# Reshaping a nanobody's interface with a DUF1033 protein

The starting design was a 112-residue nanobody set against a DUF1033 family protein from Bacillales. Its CDR2 loop lay along a target helix, CDR3 reached between that helix and a neighbouring strand, and several framework residues touched the strand.

Target sequence: MYEVIYMKADYEPWWMFEGWEEKVRHRQSFDNSEEATDYFERLLHEFRGKYENEAVKKEVFYAFWTEREKVFCEGCDEDLQVYHGIMLLLQKEGGY

Starting nanobody: EVQLVESGGGLVQAGGSLRLSCVASGITSSLNIMAWYRQPPGNERDWVATIFSEGTYYADSVKGRFTVSRDNAKNTLYLQMNSLEPEDTATYYCWDIFLDIWGQGTLVTVSS

A model of the two together, with the target as the first chain:
């Protein structure tokens, strides 16, 4: 089963730090990899239209952001960049 | 602020049809990507369908039976549900991807 995942965090999605699953906002599941890829590409197209900044890792981890969108980190006493992460992952029983 | 309100749910016999509506109010510039999710009793929320500016996508369990459409002039998202099965019983929610907001949900009960 393939999943297209949208997450919102103060780090890029490819880091997958412990607890990253709690940053997931939405996911869509597909049995067919071609449909999953097509959905993923459509979602990327829409995010490119909304956000001026984009980075990619391993062809399946994308980060989108606008520099104005920050979140204050009280523990750091600084503003952190908010990233909109879109990922295409293969879901297996017990994880990815 | 944008609010989403679902309606059109109710009790229907298996094989029947319902049309759900999701009306968006407030700032409407973000209605490019909308989705339907459903939460069966006692279960997690499951994806049903997504409509983009161009194209629609459906979960395997609803393909051929459900159709998503929208009327941008009315800021309304629709879900036409045909050939309903008891397994379609759930609270149905609409969702806006960019705003990351949910409606209150509308209950659909399909009796056998």
């Amino acid at each position: 089963m393939y999943e297209v995942i949208y997450m919102k965090a103060d780090y890029e999605p490819w880091w997958m730090f412990e607890g990253w699953e709690e940053k997931v906002r939405h996911r869509q599941s597909f049995d067919n990899s071609e449909e999953a890829t097509d959905y993923f590409e459509r979602l990327l197209h829409e995010f490119r239209g909304k956000y001026e900044n984009e980075a990619v890792k391993k062809e399946v981890f994308y980060a989108f952001w606008t520099e104005r969108e920050k979140v204050f980190c009280e523990g750091c006493d600084e503003d952190l960049q908010v990233y909109h992460g879109i990922m295409l992952l293969l879901q297996k029983e017990g994880g990815y | 602020e944008v609010q989403l309100v679902e309606s059109g749910g109710g009790l229907v016999q298996a094989g029947g049809s319902l049309r759900l509506s999701c009306v968006a109010s407030g700032i409407t510039s973000s209605l490019n990507i909308m989705a339907w999710y459903r939460q069966p009793p006692g279960n997690e929320r499951d994806w049903v369908a997504t409509i983009f500016s161009e194209g629609t996508y459906y979960a395997d369990s609803v393909k051929g039976r459900f159709t998503v459409s929208r009327d941008n002039a009315k800021n309304t998202l629709y879900l036409q549900m045909n050939s309903l099965e008891p397994e379609d019983t759930a609270t149905y929610y609409c969702w806006d991807i960019f705003l990351d907001i949910w409606g209150q949900g509308t209950l659909v009960t399909v009796s056998s």

All structures and binding outcomes here were computed, and none was measured. Numbering is sequential along each chain, without an antibody scheme.

The binder's Phe52 rested on the target's Tyr39, Arg42, Leu43 and Glu46. Its Ile97 and Phe98 met target Phe47, while its Trp47 covered target Gln28 and Phe30.

## The helix face and the strand beside it

Put simply, isoleucine in place of Phe52 and arginine in place of Phe98 weakened predicted binding. Ile52 no longer reached the target's Glu46, and Arg98, despite hydrogen bonding to target Tyr51, brought positive charge close to target Lys50. Either could have hurt.

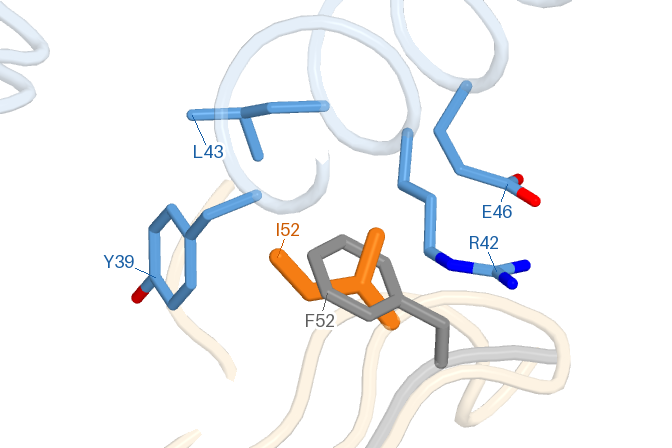
Isoleucine (orange) in place of Phe52 (gray), with target Tyr39, Arg42, Leu43 and Glu46 in blue. In every panel, a dashed line is a polar contact in that particular model; the text counts only contacts that most of the models share.

The next design put valine in place of Tyr57 and tyrosine in place of Asp100. The computed outcome was an improvement, making this the best design so far. Val57 gave up hydrogen bonds to the target's Asp38 and Arg42 but packed against its Tyr39 and Arg42. Tyr100 lay against target Arg25, replacing a salt bridge. Arginine offers surface as well as charge, which may explain why these trades worked together.

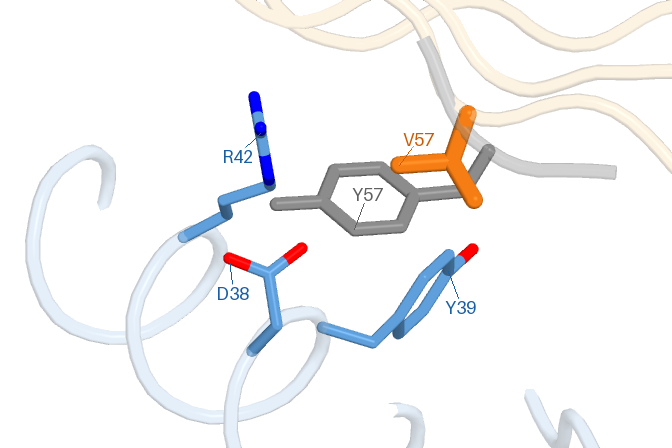
Valine in place of Tyr57, beside target Asp38, Tyr39 and Arg42.

With leucine in place of both Ile33 and Val57, and aspartate in place of Tyr100, predicted binding was reduced. The leucines kept the earlier contacts, but Asp100 only grazed target Arg25, suggesting that the ring had been useful.

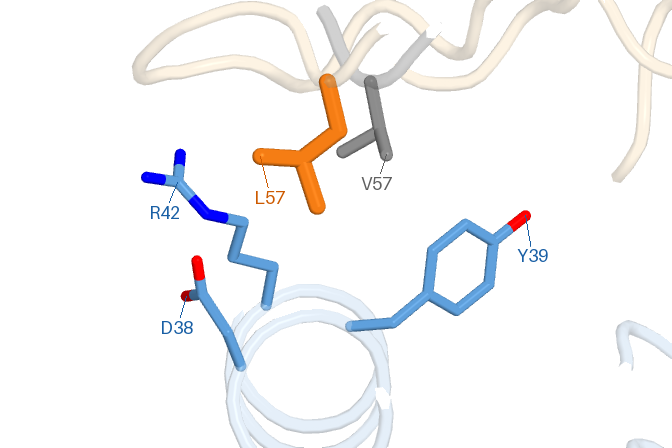
Leucine in place of Val57, beside target Asp38, Tyr39 and Arg42.

In the design with aspartate in place of Gly55 and arginine in place of Phe98, the modelled hold was far weaker. No reliable bound arrangement emerged. Gly55 had hardly touched the target, whereas Phe98 had covered target Phe47 and Lys50, but the two effects could not be separated.

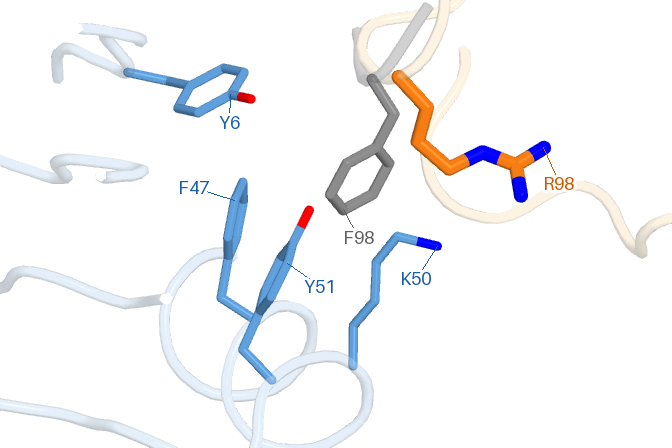
Arginine in place of Phe98, overlaid on the earlier pose near target Phe47, Lys50 and Tyr51.

Against the best design so far, arginine in place of Ile33 with tyrosine in place of Trp95 ranked far lower for predicted binding. Arg33 still touched target Glu46, without forming a salt bridge. Tyr95 hydrogen bonded to the backbone of target Arg25, which the tryptophan had only brushed. These contacts did not explain the drop.

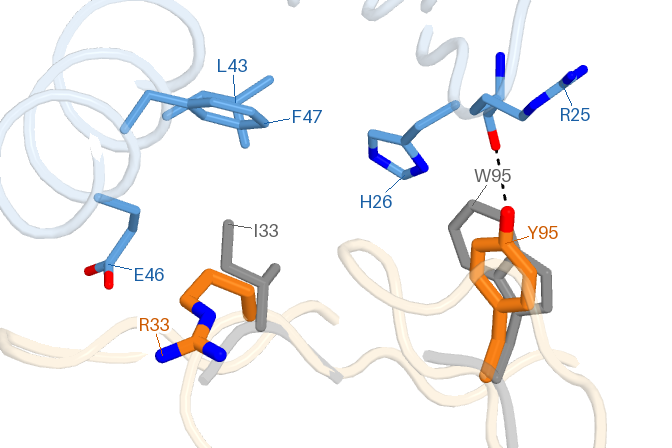
Arginine in place of Ile33 and tyrosine in place of Trp95, near target Arg25, His26 and Glu46.

## CDR2 along the helix

The model estimated that isoleucine in place of Phe52, this time alone, greatly diminished binding. The nanobody could no longer be placed with confidence. A flat ring probably spans the target surface from Tyr39 to Glu46 better than a short, branched side chain. Why the earlier pairing with Arg98 suffered less was unclear.

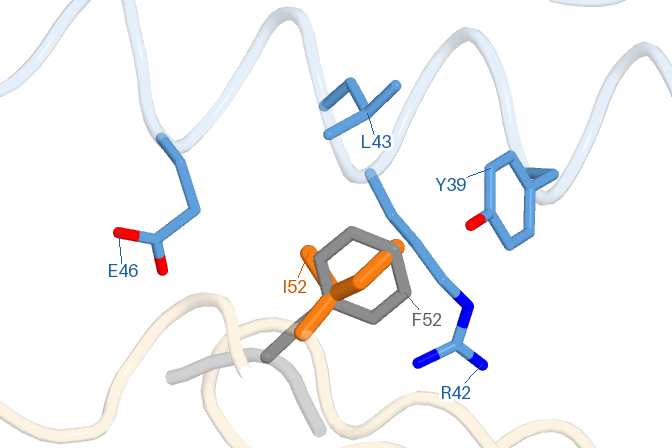
Isoleucine in place of Phe52, among target Tyr39, Arg42, Leu43 and Glu46.

Tryptophan in place of Ile33 and tyrosine in place of Ser53 were predicted to make the binder stick far less tightly. Trp33 left the target's Glu46 for its Tyr6, Leu43 and Phe47, while binder Ile97 lost contact with target Tyr6, possibly through crowding. Tyr53 kept the backbone hydrogen bond to target Glu46 but lost the one from serine's side chain.

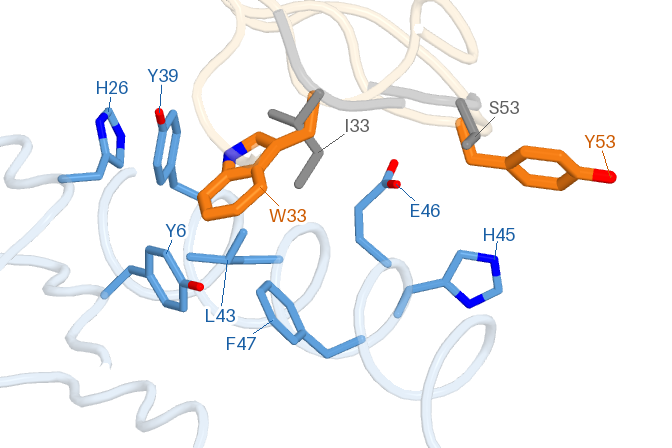
Tryptophan in place of Ile33 and tyrosine in place of Ser53, near target Tyr6, Leu43, Glu46 and Phe47.

Another design put phenylalanine in place of Val57. The computed outcome was essentially no change, and valine stayed. The ring added the target's Asp38 to existing contacts with its Tyr39 and Arg42, but covering a charged residue apparently offered little.

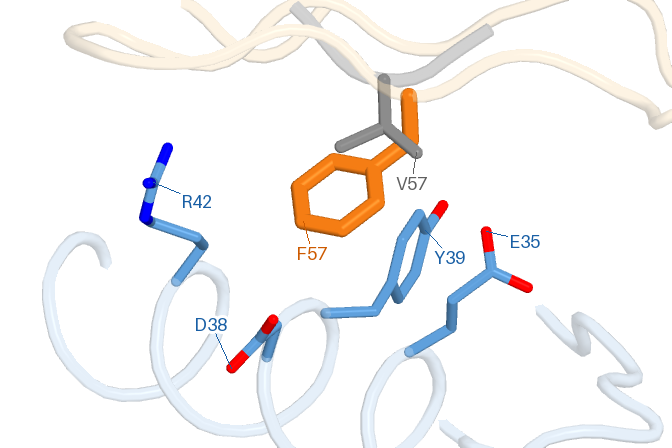
Phenylalanine in place of Val57, beside target Asp38, Tyr39 and Arg42.

## CDR3 between helix and strands

Following substitution of leucine in place of Ile97, predicted binding was enhanced, and the change was carried forward. In the best design so far, isoleucine had touched the target's Tyr6 and His26. Leucine kept both and added target Phe47. The two side chains are equal in size, so branching farther from the backbone probably suited this aromatic patch.

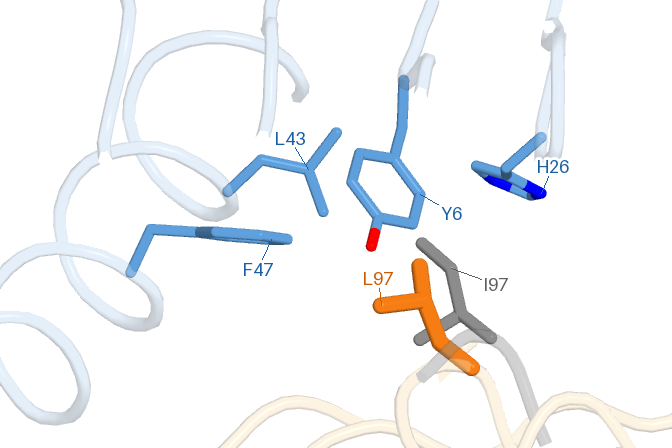
Leucine in place of Ile97, among target Tyr6, His26, Leu43 and Phe47.

With isoleucine in place of Thr50, threonine in place of Gly55 and phenylalanine in place of Leu97, the modelled hold was far weaker. Ile50 lost threonine's hydrogen bond to target Tyr39, and position 55 remained peripheral. Phe97 reached target Leu43 while binder Phe52 lost it, hinting at competition for space. The salt bridge from binder Lys63 to target Glu35 also disappeared.

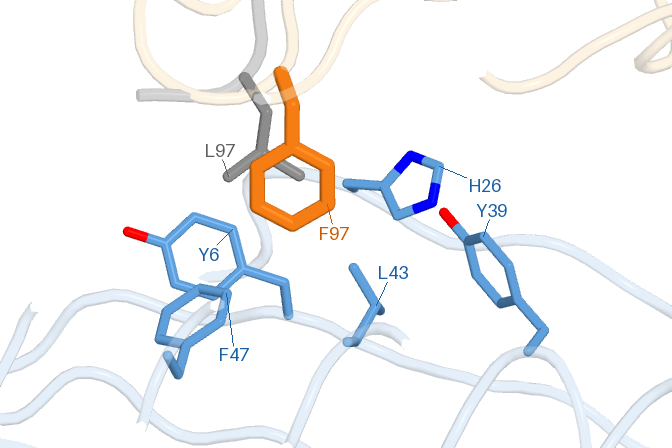
Phenylalanine in place of Leu97, among target Tyr6, His26, Leu43 and Phe47.

Compared with the best design so far, serine in place of Leu97 with glutamine in place of both Phe98 and Tyr100 ranked far lower for predicted binding. Gln100 still lay against target Arg25, but Ser97 made no lasting contact and Gln98 only skimmed target Lys50. Both had left target Phe47, which likely needs nonpolar partners.

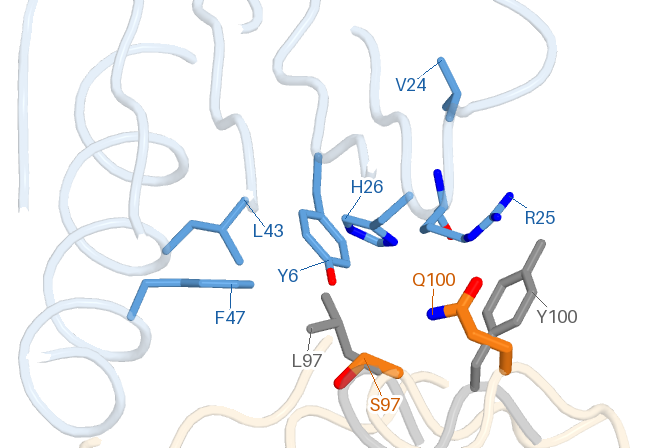
Serine in place of Leu97 and glutamine in place of Tyr100, near target Tyr6, Arg25, His26 and Phe47.

## Around the target's Tyr39 and Arg42

The model estimated that glutamate in place of Val57 sharply diminished binding. It kept valine's contacts and even added a salt bridge to target Arg42. The contacts alone did not explain this, though partly burying a charge near target Asp38 may have been costly.

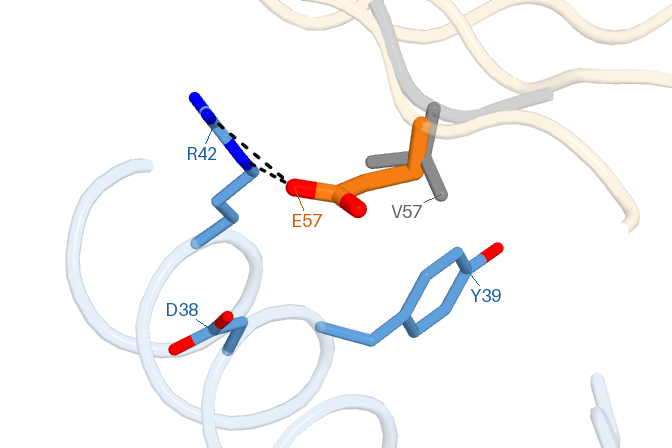
Glutamate in place of Val57, beside target Asp38, Tyr39 and Arg42.

In short, tyrosine in place of Thr50, glutamate in place of Phe52 and isoleucine in place of Val57 made predicted binding far weaker. All three original residues had touched target Tyr39, and now no dependable pose was found. Exchanging the central ring for a charge was one plausible cause.

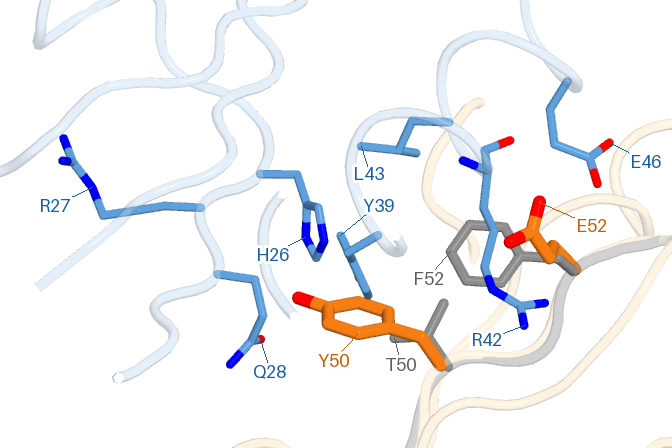
Glutamate in place of Phe52 and tyrosine in place of Thr50, overlaid on the earlier pose near target Tyr39 and Arg42.

The next design carried arginine in place of Phe52 and serine in place of Trp95. The computed outcome was a steep decline, with the binder's position uncertain. It had lost the rings resting on the target's helix and on its His26, and either loss could have mattered.

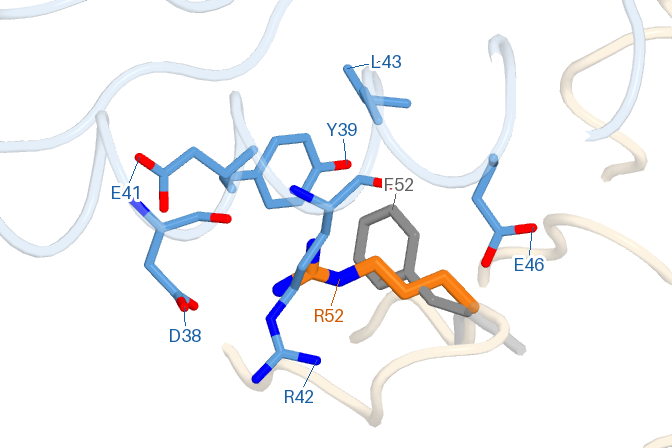
Arginine in place of Phe52, overlaid on the earlier pose near target Tyr39, Arg42 and Glu46.

## Around the target's Glu46

With threonine in place of Ser53, predicted binding was about the same, and serine was retained. Both carry a hydroxyl, and both made backbone and side-chain hydrogen bonds to target Glu46.

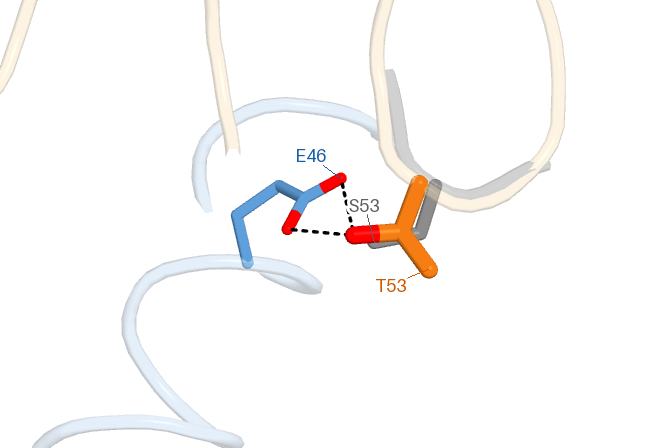
Threonine in place of Ser53, beside target Glu46.

In the design with aspartate in place of Asn32, valine in place of Ile33 and asparagine in place of Ser53, the modelled hold was stronger, and all three were kept. Asn32 had scarcely met the target, but Asp32 formed a salt bridge with target Lys50, despite sitting near the like charge of target Glu46. Val33 maintained contact with that glutamate, while Asn53 preserved both hydrogen bonds to it and added packing. No single substitution could be credited.

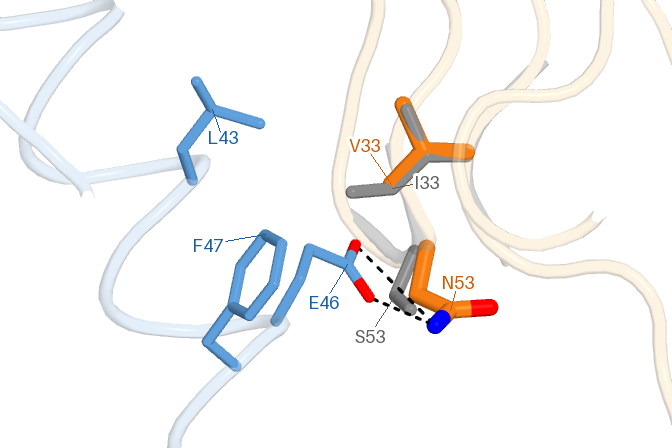
Asparagine in place of Ser53 and valine in place of Ile33, near target Leu43, Glu46 and Phe47.

## Across the binding loops

Benchmarked against that design, arginine in place of Glu54 with proline in place of Leu97 ranked far lower for predicted binding. There was no trustworthy pose to inspect. Glu54 had made a backbone hydrogen bond to target Arg42, which another arginine might repel. Proline might have bent CDR3 and removed leucine's reach to target Phe47.

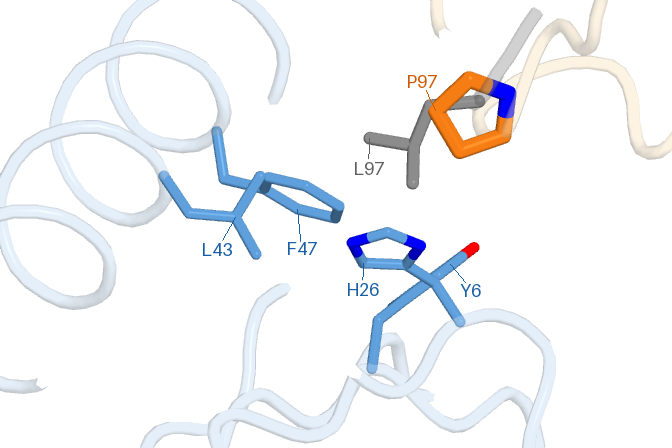
Proline in place of Leu97, near target Tyr6, His26, Leu43 and Phe47.

The model estimated that glutamine in place of Val33, phenylalanine in place of Thr50 and valine in place of Phe52 greatly diminished binding. The placement was again unresolved. Losing both the central ring and the hydroxyl that bonded to target Tyr39 may have undermined the contact with the helix.

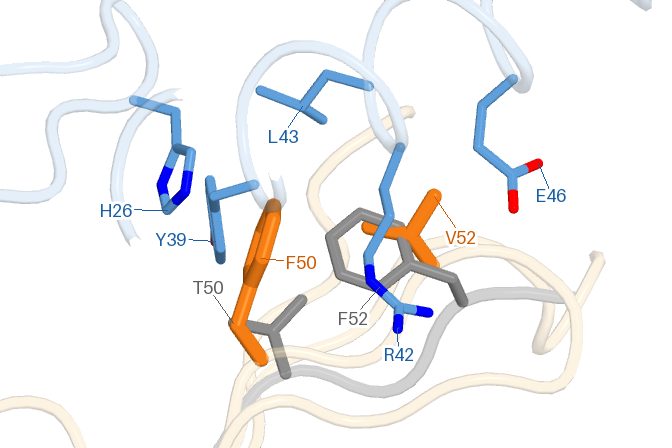
Valine in place of Phe52 and phenylalanine in place of Thr50, overlaid on the earlier pose near target Tyr39 and Leu43.

## What the target wants from a binder

The best design overall carried Asp32, Val33, Asn53, Val57, Leu97 and Tyr100. It was predicted to bind far better than the start, with a confidently modelled interface.

Final nanobody: EVQLVESGGGLVQAGGSLRLSCVASGITSSLDVMAWYRQPPGNERDWVATIFNEGTVYADSVKGRFTVSRDNAKNTLYLQMNSLEPEDTATYYCWDLFLYIWGQGTLVTVSS

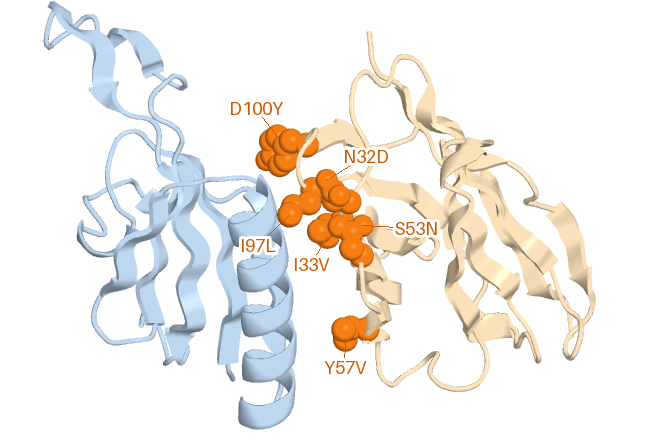
The final complex, with the target pale blue, the binder pale orange and side chains that differ from the start as orange spheres.

The predictions favor a largely nonpolar core: the binder's Phe52 on the helix, Leu97 against target Tyr6, His26 and Phe47, and Phe98 over target Phe47 and Lys50. The single substitutions at positions 52 and 97 give the clearest evidence. Binder position 57 suits an uncharged side chain such as valine or phenylalanine.

Less directly, they favor binder Thr50 hydrogen bonding to target Tyr39, a compact nonpolar residue at 33, and a small hydrogen-bond donor at 53 facing target Glu46. The binder's Trp95 and Tyr100 appear useful along the strand, as does its Asp32 near target Lys50.

They argue against removing the ring at binder position 52 or placing glutamate at 57. Designs with polar residues at 97 or 98, or larger ones at 33 or 50, also fared poorly, though always alongside other substitutions.